Student: The target is a hydrogenase maturation protease from Halobacteroidaceae.

Target sequence: MSYRLAVIGLGDIRKQDKGVAIYLIEKLKVMFSEKLDISFINGGADGEDLFETLQSIQAEKVVILDTMRELIQPGELDYLIIKPTESKSLKELLMVTIGIFSDSWGKKLSTALSDKFYDILNKISNIIKDLLN

Starting minibinder: LEGRTPSELRRQLLILHAALGGDEEEGARAIAAMTDDEVRAAVIRVKPELEAALAEALGAPSYNITYKTDSD

Here is the predicted structure of the unmutated complex.
Amino acid sequence: MSYRLAVIGLGDIRKQDKGVAIYLIEKLKVMFSEKLDISFINGGADGEDLFETLQSIQAEKVVILDTMRELIQPGELDYLIIKPTESKSLKELLMVTIGIFSDSWGKKLSTALSDKFYDILNKISNIIKDLLN
Amino acid sequence: LEGRTPSELRRQLLILHAALGGDEEEGARAIAAMTDDEVRAAVIRVKPELEAALAEALGAPSYNITYKTDSD
Repeated sequence: MSYRLAVIGLGDIRKQDKGVAIYLIEKLKVMFSEKLDISFINGGADGEDLFETLQSIQAEKVVILDTMRELIQPGELDYLIIKPTESKSLKELLMVTIGIFSDSWGKKLSTALSDKFYDILNKISNIIKDLLN
Repeated sequence: LEGRTPSELRRQLLILHAALGGDEEEGARAIAAMTDDEVRAAVIRVKPELEAALAEALGAPSYNITYKTDSD
């Protein structure tokens, strides 16, 4: 079976802000609970299984939520959009990278990122709505 | 994109390659063969370098790749 949209969050909830994409996935799953054509996936941290997880996704469009420390303005988002030029059989990808404040050990977001969480959630929610039209 | 290390960009390219169904070893080899300047250039303006790396790793498909920020 194929979904219209899959949203996969990459991260590690044990490393403060590195968990933000996982927390976003959990909230988005609730927000879009009545949409049966969307799949929300906890992709976990980097590791041996990630490549297999990514390759197992069955969807027309894929959103990947990732994080970076000190490479993107913390609390801001960058977008990498990949569209096939000639074939409808190929997936459309969007990588959303969230700048983070901290990746120290800890099971909570930093205060600074926590203050921006719902703004980030709303941006990603709007992207999902646009991709479903 | 200034401040992003080449290793972080290569990681993200490999993640994208995986999501597109590419072979892991071929993708890793193709992405590693790109220079640091090619990696940065490929992400900034989505251009032939990233498309070529992905096409070589995957063996065929053409892609349009666009980079944006919230301020763009």

Every structure and binding outcome here comes from computation, not measurement.

In the first round, does the binder variant Q12→N/Y63→T gain or lose affinity?

Tutor: It loses a great deal of predicted affinity. Binder Q12 hydrogen-bonds to target D66 and T97, while binder Y63 rests against target I82, P84 and L90. The variant cannot be placed reliably. Shorter side chains may miss those partners, but neither swap is tested alone.

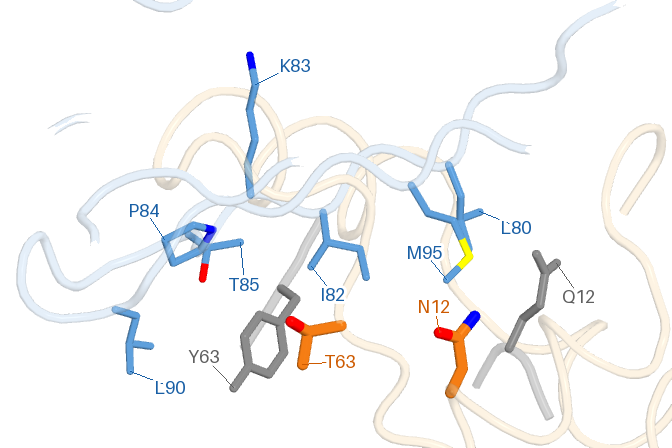
Q12→N/Y63→T laid onto the earlier pose near target L80, I82, P84, L90 and M95, with old side chains gray, new ones orange and target residues blue. In every panel, a dashed line is a polar contact in that particular model; some don't hold up in repeat predictions, and the text doesn't count them.

Student: Does E8→M/L20→I/Y63→E compromise binding relative to the incumbent, our best design so far?

Tutor: Yes, severely, by prediction. Binder E8 and L20 originally touch target M68 and L93, respectively, and no dependable complex emerges after the swaps. Glutamate at 63 would put charge against a greasy patch, which is one possible cause.

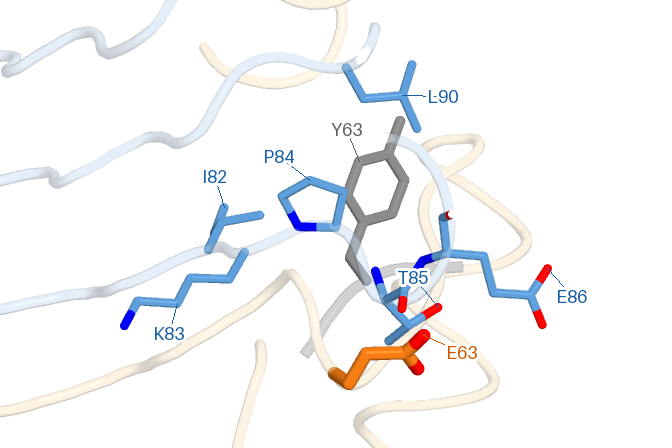
Y63→E laid onto the earlier pose, beside target I82, P84 and L90.

Student: Suppose E2→D/E24→I/Y63→F were present. Would this be a poorer binder?

Tutor: Yes, it is predicted to be poorer. Binder F63 keeps the tyrosine's partners, I24 keeps target F51 and adds Q55, and binder D2 grazes target L71. Elsewhere, binder A18 loses its hydrogen bond to target Q55, and binder I65 leaves target L80. Those losses may matter, though no single swap can be blamed.

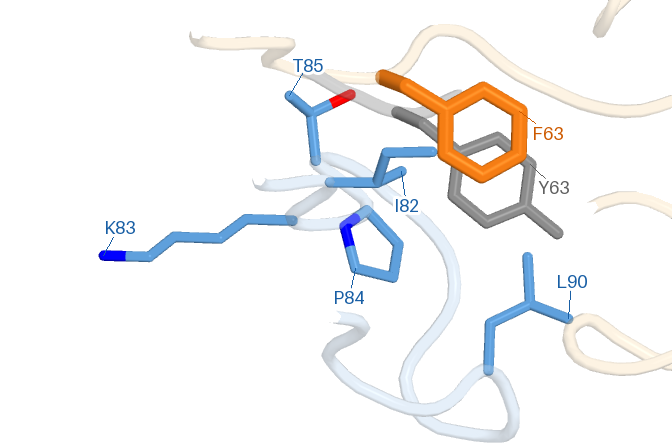
Y63→F beside target I82, P84 and L90.

Student: Tell me whether T66→R/K68→R/D70→E gains or loses affinity.

Tutor: Computed affinity falls steeply. Binder T66 and K68 pair backbone to backbone with target I81 and Y79, and binder D70 forms a salt bridge with target K123. The variant has no trustworthy placement; perhaps larger side chains disturb this strand pairing.

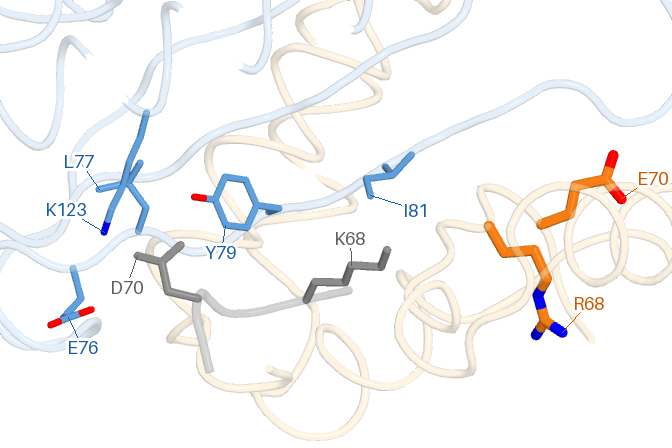
K68→R/D70→E laid onto the earlier pose, near target Y79, I81 and K123.

Student: Does S7→E/A18→V/L54→I compromise binding?

Tutor: No, it's a predicted improvement, and all three swaps carry forward. In the binder's first helix, V18 keeps alanine's contacts with target F51 and L54, and packs against Q55 in place of a backbone hydrogen bond. Extra nonpolar bulk may suit that patch. Binder positions 7 and 54 make no lasting contact, but could contribute indirectly.

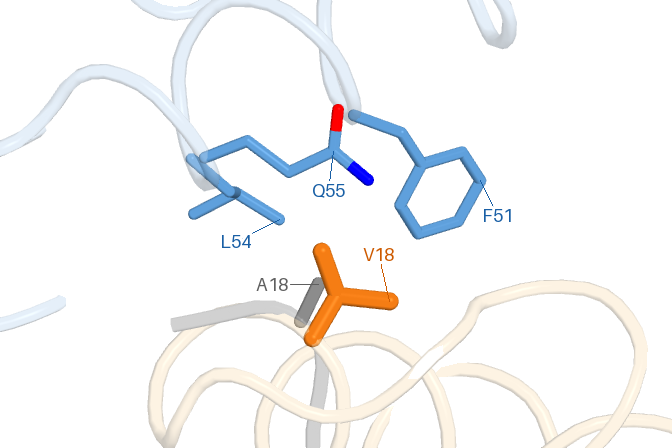
A18→V beside target F51, L54 and Q55.

Student: With L16→G/E24→D, would the binder become poorer?

Tutor: No, it is modelled as far better and becomes the incumbent. Glycine gives up binder L16's contacts with target I82, L93 and M95, and the binder shifts. In its second helix, residue 24 leaves target F51 to touch E70 and hydrogen-bond to R69's backbone. Binder R11 trades a salt bridge with target D66 for one with D78. Removing the leucine may permit a better seating, though the swaps aren't separated.

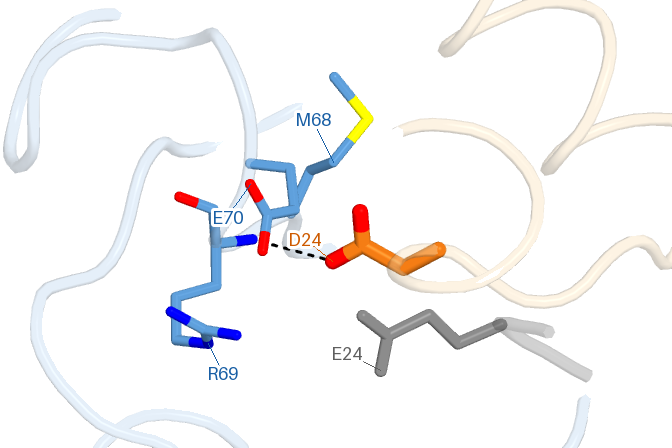
E24→D near target M68, R69 and E70, with the old binder laid onto the new pose.

Student: Does L14→K/T66→L/K68→H gain or lose affinity?

Tutor: It loses heavily in the prediction. Binder L14 now lies against target M68, E70 and L71, and binder K68 against target Y79 and I81. No reliable arrangement replaces these contacts. Putting charge at 14 or removing strand-friendly threonine at 66 could each hurt.

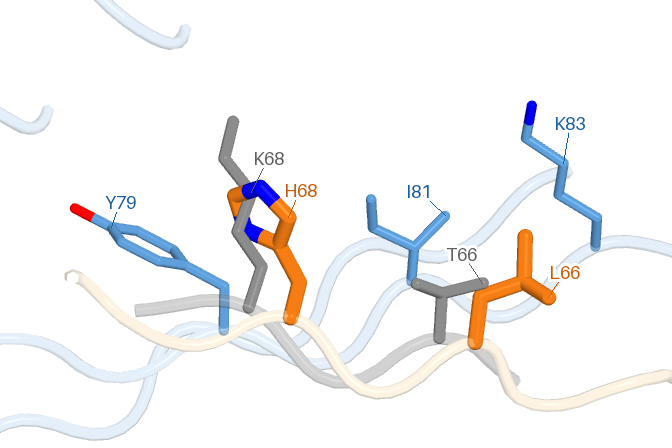
T66→L/K68→H beside target Y79, I81 and K83.

Student: Does Q12→F compromise binding relative to the incumbent?

Tutor: No, predicted binding improves, and the swap stays. Since the shift, binder Q12 has lacked a steady partner, whereas phenylalanine reaches target L80. Covering that leucine with a nonpolar ring plausibly explains the gain. Binder L20 and L58 also pick up target F51 and L93, respectively.

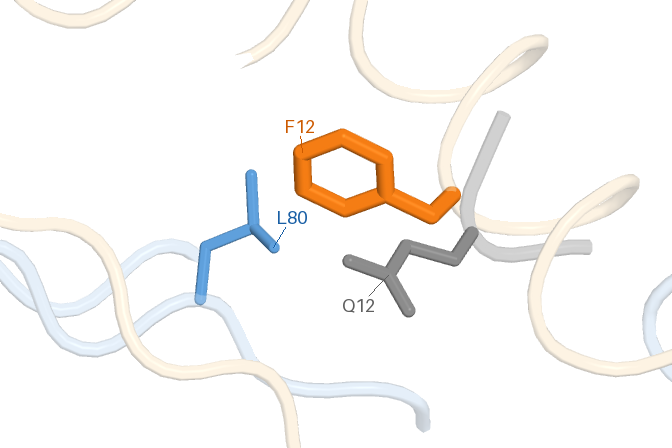
Q12→F beside target L80.

Student: Suppose D24→E were present. Would the binder be poorer?

Tutor: Yes, far poorer, as computed. Binder D24 hydrogen-bonds to target R69's backbone, and with glutamate the whole placement becomes uncertain. The charge is unchanged, so the extra length may fit badly in this particular design.

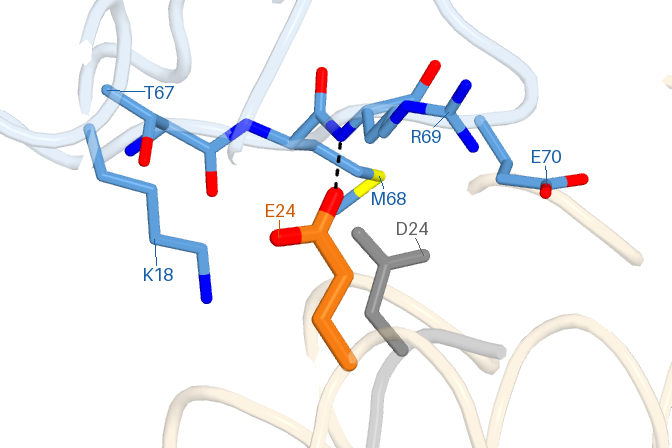
D24→E near target K18, M68, R69 and E70.

Student: Tell me whether A60→W/K68→L gains or loses affinity.

Tutor: It is expected to lose a lot. Binder A60, in a loop, only brushes target L90; tryptophan spreads across I82, K83, P84, K88 and L90. But the binder shifts, its R11 leaving target L71 and I72 and its F12 leaving target L80. Binder L68 keeps the backbone pairing but loses target I81. The new contacts apparently fail to repay those lost.

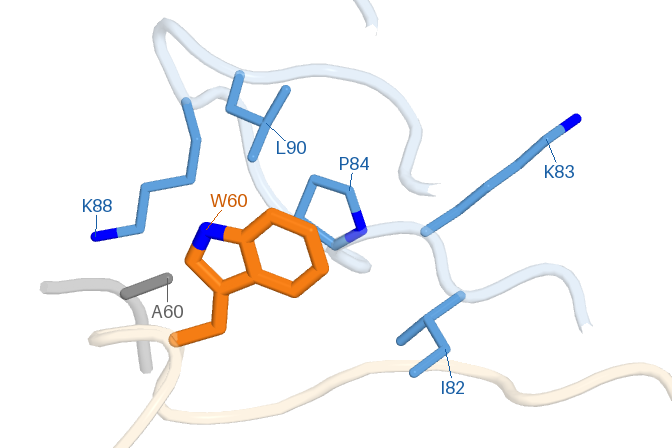
A60→W among target I82, K83, P84, K88 and L90.

Student: Does E25→D/S62→T/D70→L compromise binding?

Tutor: Yes, greatly, in the model. Binder D25 retains a salt bridge to target R69, and binder T62 retains hydrogen bonds to target T85. Leucine at 70, however, forfeits hydrogen bonds to target L77 and Y79 and the salt bridge to K123, making the missing carboxylate the likeliest cause.

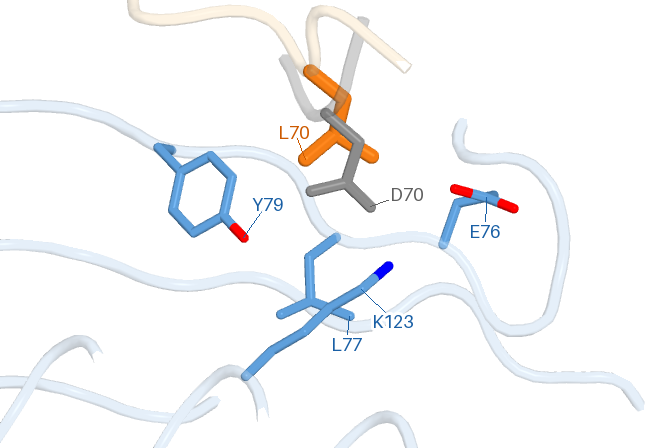
D70→L near target E76, L77, Y79 and K123.

Student: Would R4→K make this a poorer binder?

Tutor: Yes, a much poorer one by prediction. Binder R4 sits in a loop without a steady target partner, yet the lysine variant has no dependable placement. The contacts don't explain this.

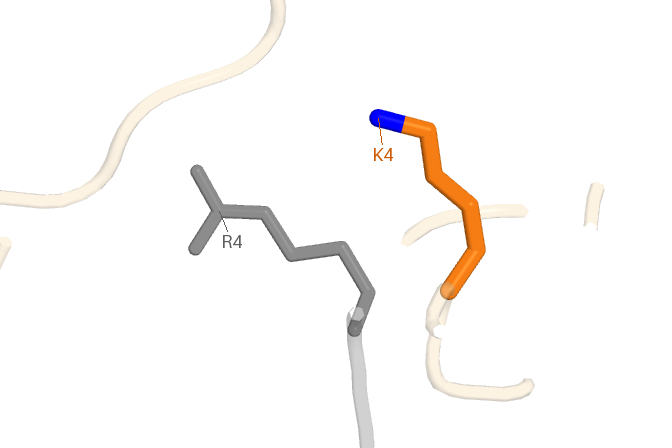
R4→K, with no target residue close enough to draw.

Student: Does L14→W/Y63→W/T66→K gain or lose affinity?

Tutor: Modelled affinity drops sharply. Binder Y63 lies along target I82, K83 and P84 and hydrogen-bonds to K91's backbone. Tryptophan may be too bulky there or at binder 14, beside target M68 and L71, but without a credible new complex that remains a guess.

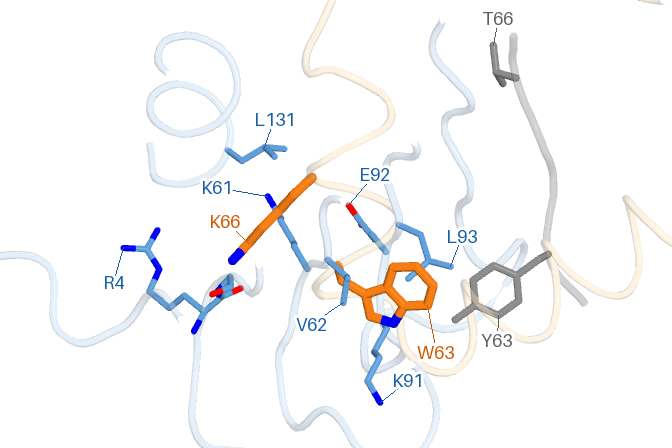
Y63→W/T66→K laid onto the earlier pose, with target K61, V62, K91, E92 and L93.

Student: Does D24→I/I54→A/D70→I compromise binding?

Tutor: Yes, the predicted damage is large. Isoleucine cannot reproduce either binder aspartate's side-chain hydrogen bonds, and alanine shortens binder I54, which now touches target I82. Any of these could explain why the variant finds no convincing fit.

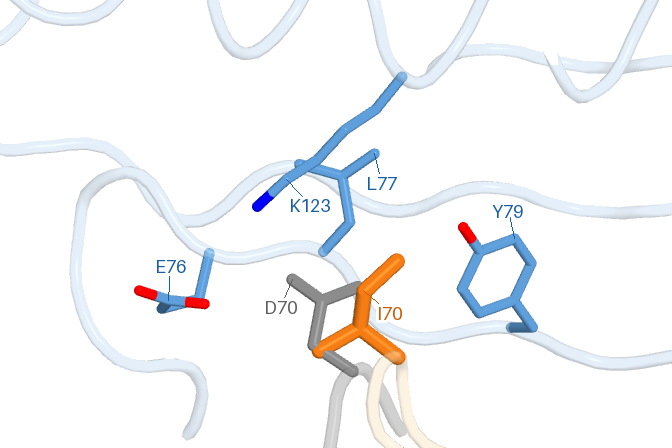
D70→I near target E76, L77, Y79 and K123.

Student: Suppose A19→L/N64→D/K68→A were present. Would binding be poorer?

Tutor: No, it is predicted to be about as good, and the incumbent stays. Binder residue 19 still touches target M95, while binder 64 and 68 keep their backbone bonds to target K83 and Y79. Alanine loses the contact with target I81, suggesting that lysine's long side chain is dispensable.

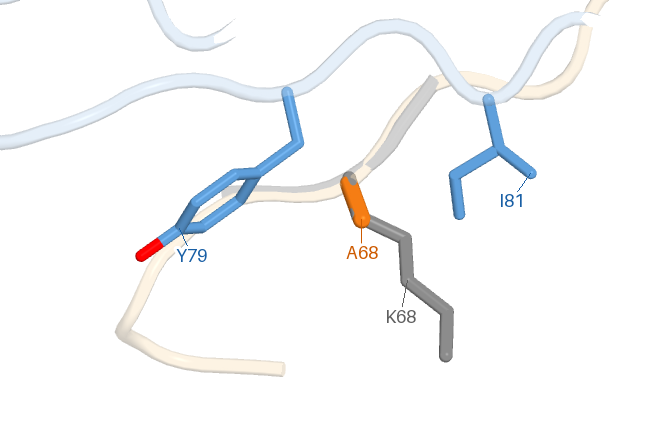
K68→A beside target Y79 and I81.

Student: Tell me whether N64→S gains or loses affinity.

Tutor: Neither; computed affinity is about unchanged, and the swap isn't kept. Both residues pair with target K83 through backbone atoms, which probably explains the tolerance.

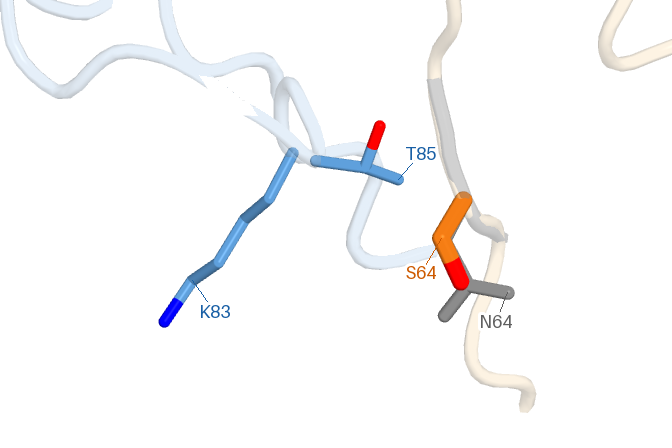
N64→S beside target K83 and T85.

Student: Does L14→R/D24→S/N64→R compromise binding?

Tutor: No, it roughly matches the incumbent's predicted binding, without replacing it. Binder S24 lets go of target R69 and E70, but binder R14 hydrogen-bonds to R69's backbone while still touching target M68 and L71. Binder R64 keeps its pairing and adds target T85. Gains and losses may cancel.

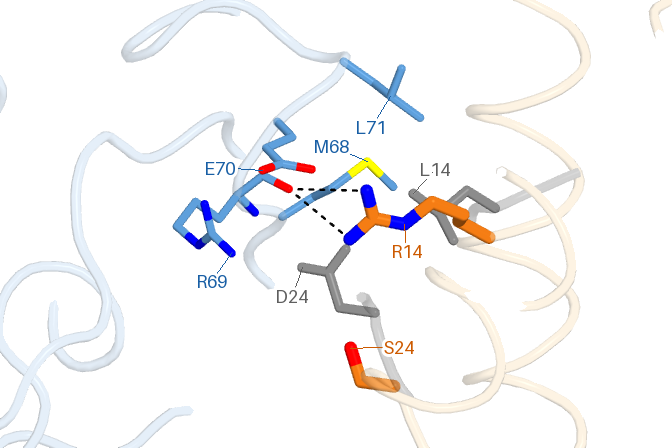
L14→R/D24→S near target M68, R69, E70 and L71.

Student: With H17→Y/D24→E/P48→E, would the binder become poorer?

Tutor: No, it is predicted to be better, and all three swaps stay. Binder E24 keeps aspartate's contacts and adds a salt bridge to target K18, packing against M68 and a hydrogen bond to E70's backbone. Binder L50 also gains target F51. Positions 17 and 48 of the binder have no steady target contact, before or after. Since D24→E alone fares so badly, one or both companion swaps probably help indirectly, perhaps by adjusting the helices.

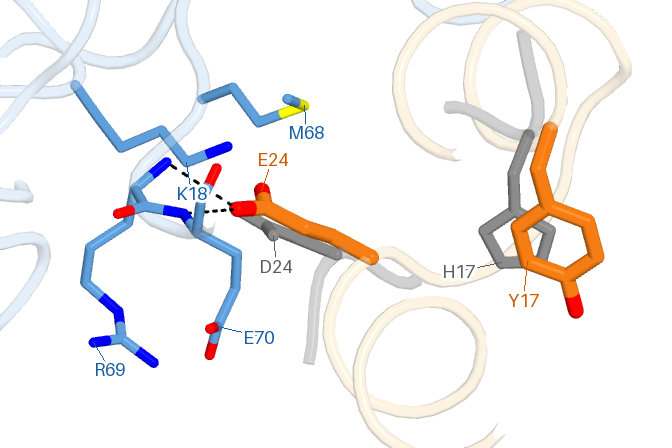
H17→Y/D24→E with target K18, M68, R69 and E70.

Student: Which design is best overall?

Tutor: This one, with far better predicted binding than the start. It carries S7→E/Q12→F/L16→G/H17→Y/A18→V/P48→E/L54→I, with position 24 back to glutamate.

Final sequence: LEGRTPEELRRFLLIGYVALGGDEEEGARAIAAMTDDEVRAAVIRVKEELEAAIAEALGAPSYNITYKTDSD

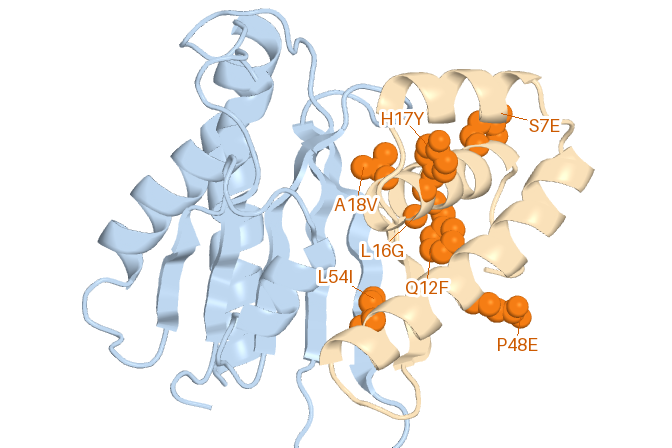
The final complex, with the target pale blue, the binder pale orange and side chains that differ from the start as orange spheres.

Student: What does this target want from a binder?

Tutor: The predictions favor a binder strand paired along target Y79 to T85. Binder 64 accepts varied side chains and 68 tolerates alanine. Tyrosine is preferred at 63, against target I82 and P84, and aspartate at binder 70, facing target Y79 and K123. Every variant changing binder 63, 66 or 70 fares worse, though always with other swaps present.

On the helices, they favor nonpolar binder F12 and I15 over target L80, binder L50 and I54 against target F51, and positive binder R11 beside target D78. Binder 14 can cover target M68 and L71 with leucine or arginine. An acidic binder residue at 24 suits the target's R69–E70 loop, with the better length depending on the rest of the binder.

They argue against stripping the polar contacts from binder 70, or adding bulk near 60 at the expense of the first helix's contacts. Even conservative swaps away from the interface deserve checking.